Editing an antibody against the molybdopterin synthase sulfur carrier subunit

The target is the sulfur carrier subunit of molybdopterin synthase, a small protein that supplies sulfur for making the molybdenum cofactor.

Target sequence: MIRVLLFAHLKEQLNRSELTIEREKMTVKDLKEELEKTYLLSQAASLMIAVNEEFVTDQEVIRAGDVVALIPPVSGG

The binder is an antibody Fv with a heavy chain (HC) and a light chain (LC), each numbered sequentially.

Starting design: VH: EVQLVQSGAEVKKPGSSVKVSCKASGYNFTRLFLHWVRQAPGQGLEWIGYIIVLFGIPKYAQKFQGRVTLTSDKSTSTAYMELSSLRSEDTAVYYCARLEITLASFPVWGQGTTVTVSS VL: DIQMTQSPSSLSASVGDRVTITCRASEHDDTYASWYQQKPGKVPKLLIYNTNSLQEGVPSRFSGSGSGTDFTLTISSLQPEDVATYYCQHGYFLPYTFGQGTRLEIK

Structure prediction before any mutation:
Amino acid sequence: MIRVLLFAHLKEQLNRSELTIEREKMTVKDLKEELEKTYLLSQAASLMIAVNEEFVTDQEVIRAGDVVALIPPVSGG
Amino acid sequence: EVQLVQSGAEVKKPGSSVKVSCKASGYNFTRLFLHWVRQAPGQGLEWIGYIIVLFGIPKYAQKFQGRVTLTSDKSTSTAYMELSSLRSEDTAVYYCARLEITLASFPVWGQGTTVTVSS
Amino acid sequence: DIQMTQSPSSLSASVGDRVTITCRASEHDDTYASWYQQKPGKVPKLLIYNTNSLQEGVPSRFSGSGSGTDFTLTISSLQPEDVATYYCQHGYFLPYTFGQGTRLEIK
């Protein structure tokens, strides 16, 4: 299982602090597409992603047992 | 072993700028979530901002917006904080620190850089 | 920016006393807080993360609790080496602010 941590407005939009995805592996890009399609997060493409405490690009592979953090981009004040 | 090592103490005049360095070792530098915090003598900790090195994206606290610039140099694994238009109230110890996302906290700190602004 | 307000700003207590320091966030975001100990001339040391999780190597007399916007650090039996300034901190997700600090002294 892949744990996906939600923060700030994402936590409020989905009414939960984390998601669990039951896959052996997926790319960060695949995750962003699933967030848009399944969870209706229209801004998913702009998220910054950290896997196991390290920021990663869209090409990085996420595997079962990983902890993924969704970091929304900071909007200007 | 993971370490953040900062540049040495600086004495500056009002109106000038200071650039503090923070060298990371034992980390994959490009993947760090690096923050800057300062502490004036006898005062509390004050968050300045962060930089996400991989993306080159900084964020600043409102108080410092327009005076602070956070940058990094991947070839030397070194992050920089530059503070301009210095005033006496900018006298402080400046820290770099690594955020641990799953802890939502800073378990690793640099040793601090004392910046003194005096006329 | 989220504000973290600590109380008291300073306190004195005797060795063996139970000490309580509180922290209030200006808005509800993650329901988590962290606590740091800082001794003079030293860098801050992480004590408690995720509101109630004890950092490795920290004595068990330290504990954290809280929910919503209200958080508490407790020292169950004050020791001489606990003389320090204590800071709370709310979340990594913007802004990453600290409380103003609580100076703890021995009577």

The target's site combines hydrophobic residues (F7, M48, F55, I71, V74), an acidic loop (E53, E54, E60), a helix bearing H9, K11 and E12, and a tail ending at G77. Every structure and binding effect described here is computed, not measured. Each variant is made from, and compared with, the best design so far, called the parent.

The first variant combines HC L32Y and LC F93G. HC L32 grazes target F55, while LC F93 rests against target F7, A8 and P72. Is this predicted to improve on the parent?

Prediction: No, a step backward. The variant cannot be placed reliably on the target, so its contacts are unknown, and neither edit can be blamed alone. The parent stays.

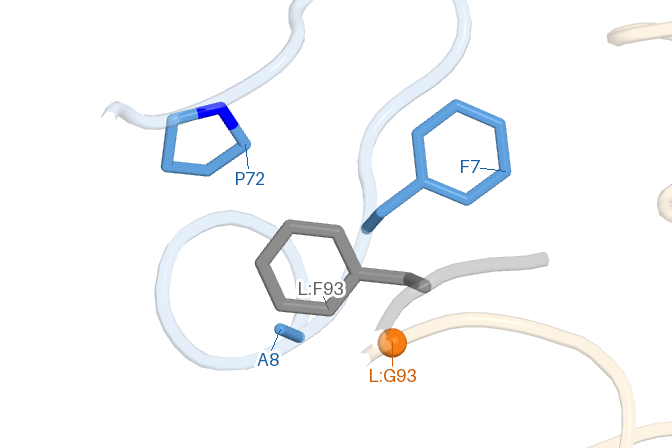
LC F93G laid onto the parent's pose near target F7, A8 and P72, with the old side chain gray, the new residue orange and the target blue. Throughout, dashed lines are the polar contacts of just the one model drawn; only those that persist from model to model count as bonds in the text.

HC F55L replaces a ring lying against target M48 and F55. If the budget covers only variants expected to improve binding, does this one qualify?

Prediction: It doesn't; modelled binding goes down, and the edit is dropped. No trustworthy pose emerges, but leucine probably covers these hydrophobic side chains less well than a broad aromatic ring.

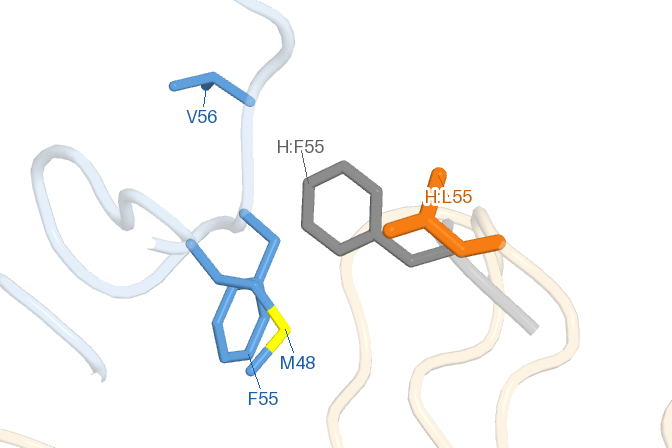
HC F55L laid onto the parent's pose, with target M48, F55 and V56.

Consider HC F33A with HC E100R. HC F33 touches target F55, and HC E100 sits against the similarly charged target E53. Is predicted binding better or worse?

Prediction: Better, and both edits carry forward. HC A33 still touches target F55, and HC R100 lies against target E53. Relief of charge repulsion is a likely reason, though the smaller residue at HC 33 may also contribute.

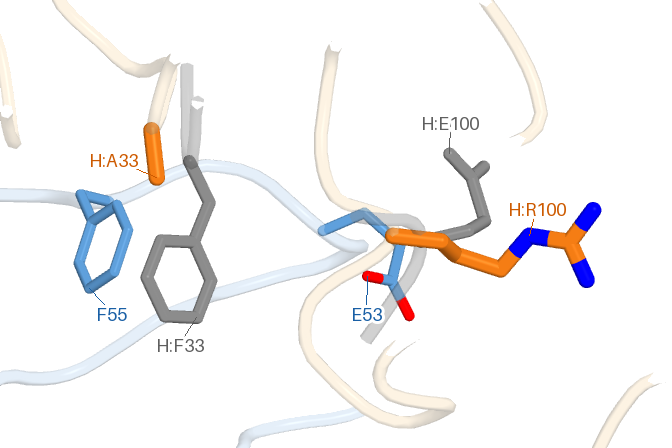
HC E100R and F33A, with target E53 and F55.

HC N28 makes no lasting contact, and HC K59 leans on target V74. If HC N28V and K59E were the only differences from the parent, would binding remain the same?

Prediction: No, it is expected to decrease, so neither is kept. HC V28 stays off the target and HC E59 still meets target V74, so the contacts leave the loss unexplained.

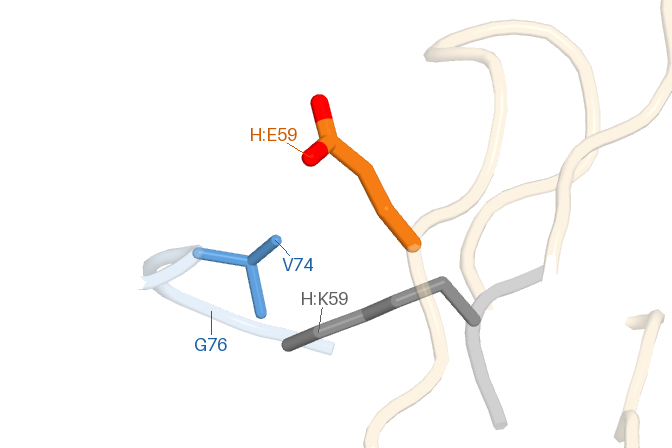
HC K59E, with target V74 and G76.

LC P95L replaces a proline in the third LC binding loop that has no stable hold on the target. Does the variant show enhanced predicted affinity?

Prediction: Yes, enhanced, and it becomes the parent. LC L95 has no stable contact here either, but LC F93 picks up target P72. Removing proline's backbone constraint may let the loop settle more favorably.

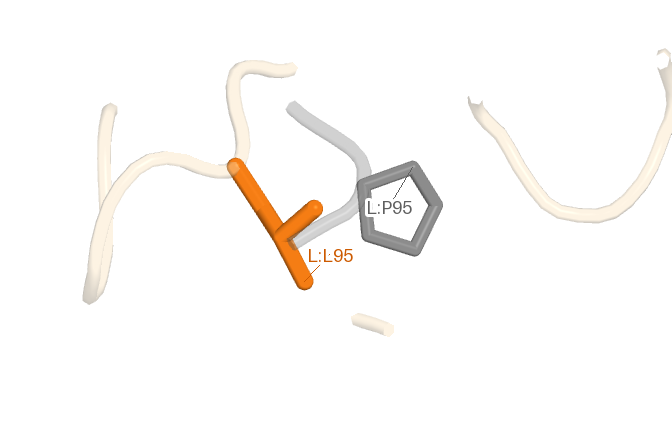
LC P95L, with no target residue close enough to be drawn.

LC F93V shrinks the side chain that now touches target P72. Is this variant predicted to be an improvement?

Prediction: No, roughly equal, and the parent stays. LC V93 meets target F7 and I71 instead, while HC R100 loses touch with target E53. The gains and losses may cancel.

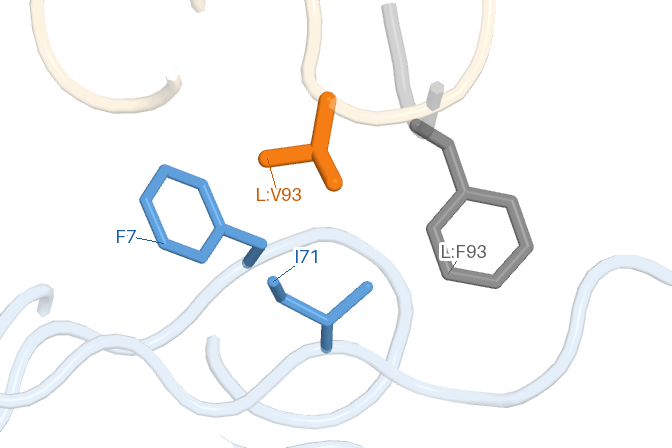
LC F93V near target F7 and I71, with the parent laid onto the new pose.

HC A33Y enlarges a residue touching target F55, and HC K59L replaces one now only brushing target V74. Does the pair earn a place in a budget reserved for predicted gains?

Prediction: It doesn't; computed binding falls, and both are discarded. HC Y33 and L59 contact target F55 and V74 respectively, but HC R100 comes away from target E53. Bulk at HC 33 may displace the arginine, though the edits cannot be separated.

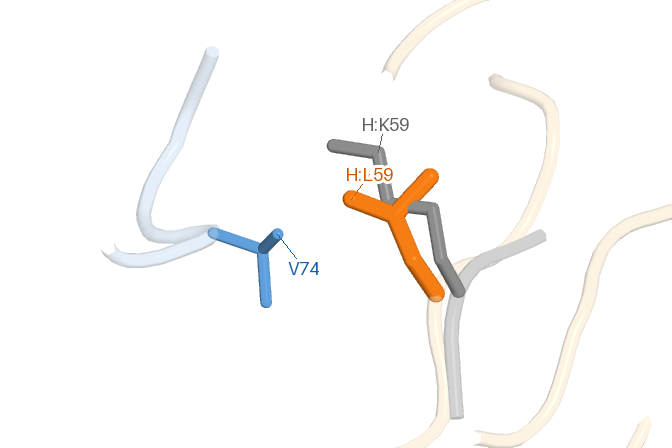
HC K59L beside target V74.

Take LC D30Y with LC F93P. LC D30 forms a salt bridge with target K11, and LC F93 touches target P72. Do these edits leave modelled binding better or worse?

Prediction: Neither; it looks about equal, and the parent stays. LC Y30 meets target E12, LC P93 meets target F7 and I71, and LC L94 and L95 reach target F55 and V74 respectively. The added packing may only offset the lost salt bridge.

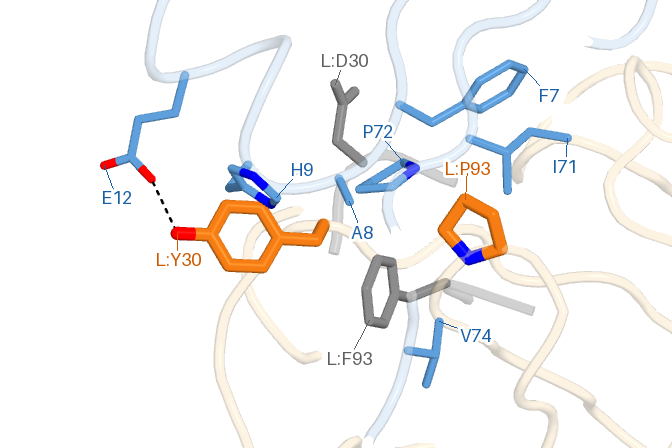
LC F93P and D30Y, with target residues including F7, E12, I71 and P72.

HC N28 has no persistent partner, and HC Y50 only skims target V74. With HC N28D and Y50D as the sole differences, would binding remain the same?

Prediction: Yes, it is expected to stay about the same, and neither is kept. Neither aspartate engages the target, although HC I57 reaches target M48. The replaced side chains probably contribute little in this parent.

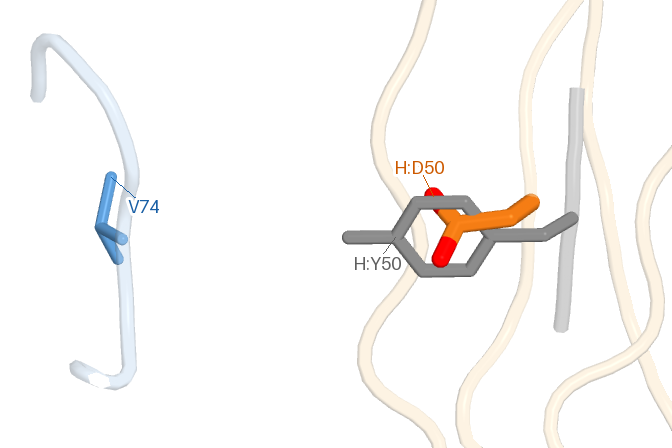
HC Y50D, with target V74.

HC T102M replaces a threonine that touches target L5 and E53, hydrogen-bonding to E53 through both backbone and side chain. Is predicted affinity enhanced?

Prediction: No, comparable, so threonine stays. HC M102 keeps both partners and the backbone bond, and adds target V67 and A69, but loses the side-chain bond. Extra hydrophobic contact seems to repay that loss and no more.

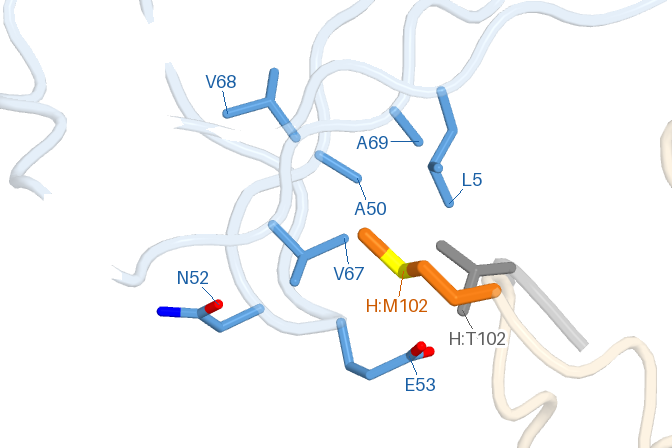
HC T102M, with target residues including L5, E53, V67 and A69.

HC L54F puts a ring in place of a leucine nestled against target F55, V56 and T57. Is an improvement on the parent predicted?

Prediction: No, a step backward, and leucine stays. HC F54 retains only target T57. The larger, stiffer side chain probably fits this stretch of loop less well.

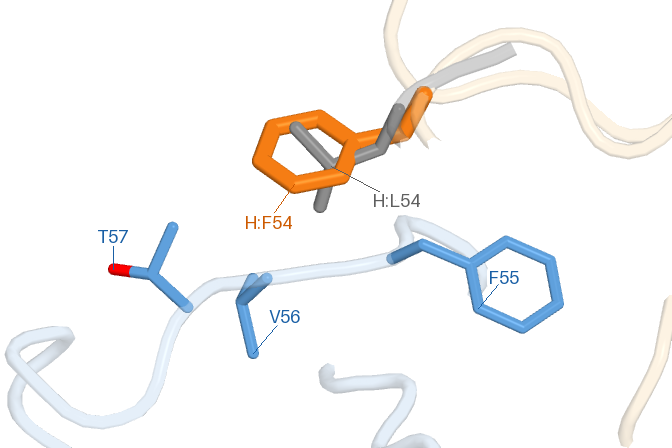
HC L54F, with target F55, V56 and T57.

LC F93G, this time alone, removes the side chain touching target P72. If only predicted improvements are worth funding, does it qualify?

Prediction: It qualifies; modelled binding goes up, and the edit carries forward. LC G93 merely grazes target F7 and A8, but HC R100 gains a salt bridge with target E53, HC I101 meets target F7, and LC D1 hydrogen-bonds to the backbone of target G77. Glycine's small size or flexibility may let both chains seat better, in a way valine and proline do not.

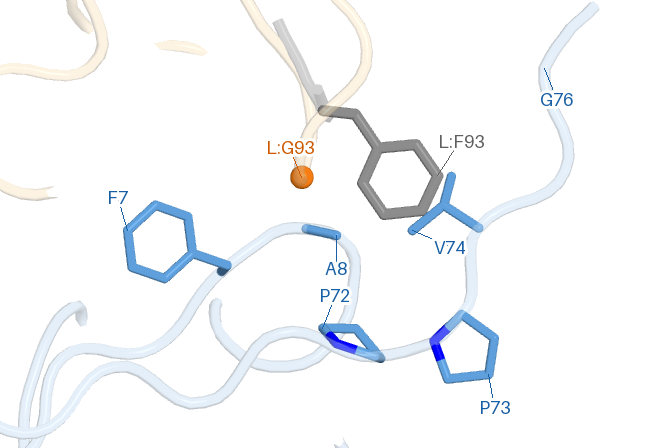
LC F93G, with target residues including F7, A8 and P72.

HC L32Y now comes with HC V53P. HC L32 lightly brushes target F55, and HC V53 holds no lasting contact. Is predicted binding better or worse?

Prediction: Better, and both edits join the parent. HC Y32 lies against target E53 and E54, HC P53 stays off the target, and HC A33 and I101 lose target F55. Tyrosine may cover the acidic loop better, or proline may stiffen its own loop. HC L32Y and LC F93G fare worse together in the starting design, so their value apparently depends on the surrounding edits.

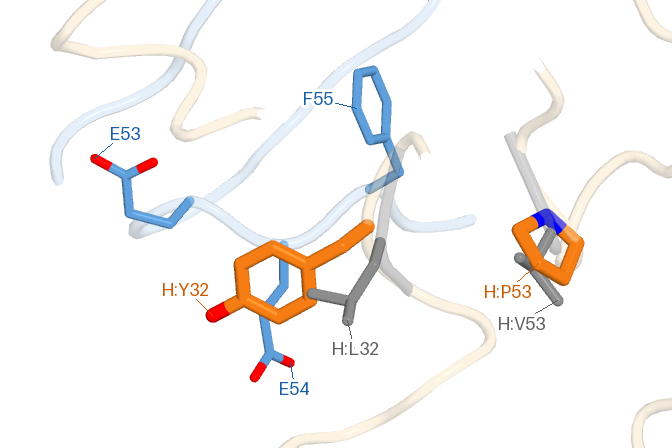
HC L32Y and V53P, with target E53, E54 and F55.

HC K59 skims target V74, while LC L94 sits among target M48, F55 and I71. If only HC K59I and LC L94G were introduced, would binding remain the same?

Prediction: No, it is expected to decrease sharply, and the parent stays. HC I59 rests on target V74, which LC G94 only grazes. HC I101 trades target F7 for F55, and LC Y92 loses target H9 and V74, although HC Y32 gains a hydrogen bond to target E54. Losing the leucine's hydrophobic anchor is the likeliest cause, but neither edit is tested alone.

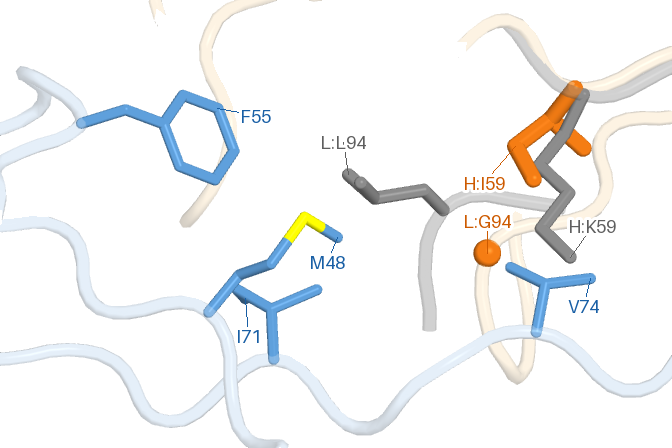
LC L94G and HC K59I, with target M48, F55, I71 and V74.

LC D29E lengthens an acidic side chain near target E12. Does this variant show higher predicted affinity than the parent?

Prediction: No, comparable, and it is not kept. LC E29 leaves the same negative charge near target E12, so presumably little changes.

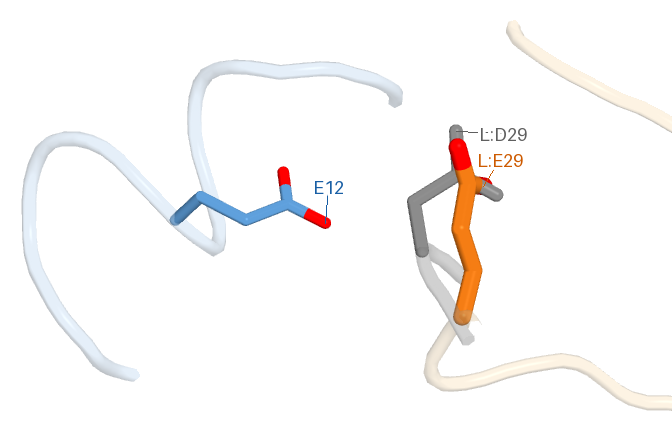
LC D29E beside target E12.

LC D29G instead removes the acid neighboring target E12. Is that predicted to be an improvement?

Prediction: No, roughly equal, and the parent stays. LC G29 makes no lasting contact, and HC I101 regains target F55. The repulsion is probably weak, perhaps because water screens it.

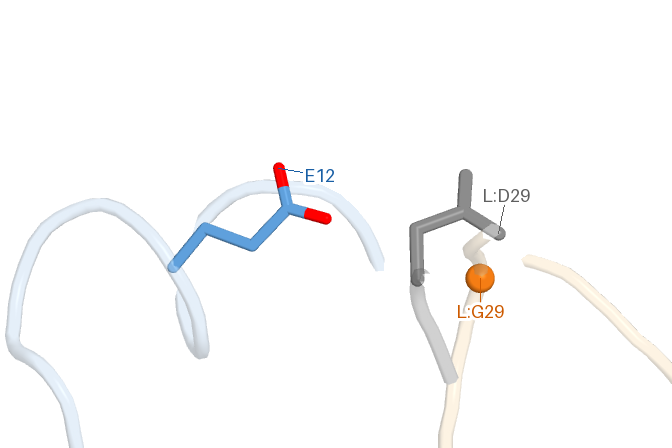
LC D29G, with target E12.

LC D29G and D30L together remove the acid near target E12 and the one salt-bridged to target K11. On a budget limited to predicted gains, does the pair qualify?

Prediction: It doesn't; computed binding is flat, and neither is kept. LC G29 is clear of the target, LC L30 touches target K11 and R16, and HC I101 regains target F55. New packing may compensate for the salt bridge.

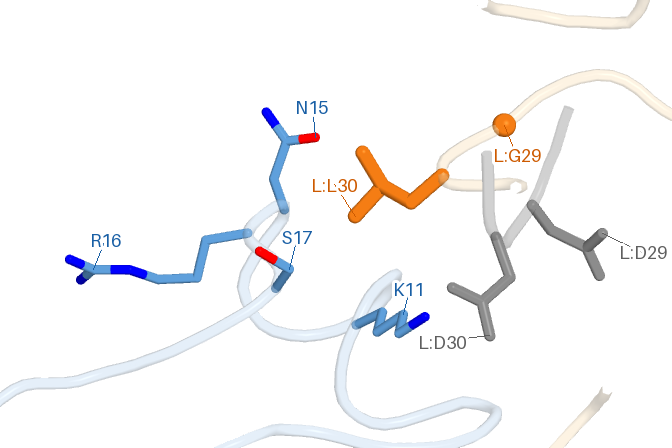
LC D30L and D29G near target K11, N15, R16 and S17, with the parent laid onto the new pose.

The best design overall carries HC L32Y, F33A, V53P and E100R with LC F93G and P95L. It is predicted to bind far better than the starting design, and its interface is modelled with confidence.

Final design: VH: EVQLVQSGAEVKKPGSSVKVSCKASGYNFTRYALHWVRQAPGQGLEWIGYIIPLFGIPKYAQKFQGRVTLTSDKSTSTAYMELSSLRSEDTAVYYCARLRITLASFPVWGQGTTVTVSS VL: DIQMTQSPSSLSASVGDRVTITCRASEHDDTYASWYQQKPGKVPKLLIYNTNSLQEGVPSRFSGSGSGTDFTLTISSLQPEDVATYYCQHGYGLLYTFGQGTRLEIK

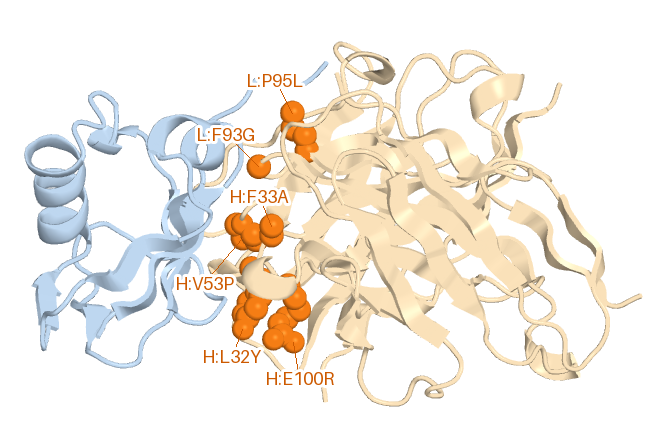
The whole final complex, with the target pale blue, the binder pale orange and the side chains that differ from the start as orange spheres.

At the target's acidic loop, the predictions favor positive and hydrogen-bonding side chains. HC R31 forms salt bridges with target E54 and E60, HC R100 forms one with target E53, HC I101 and T102 hydrogen-bond to that same glutamate, and HC Y32 lies alongside.

On the hydrophobic surface, they favor nonpolar residues of matching shape: an aromatic HC F55 against target M48, F55 and V56, leucine at HC 54 along target V56 and T57, HC I101 against target F7 and I71, and LC L94 among target M48, F55 and I71. Around that LC leucine, they favor glycine at LC 93 and leucine at LC 95, which ends up against the target's tail, while LC Y92 bonds to the backbone of target H9.

The predictions argue against leucine at HC 55 and phenylalanine at HC 54. Less directly, since the evidence comes from paired edits, they discourage stripping the side chain from LC 94, an acid at HC 100, a bulky ring at HC 33, and replacing HC K59. The edits tried at LC 29 and 30, facing the target's helix, leave predicted binding about where it is.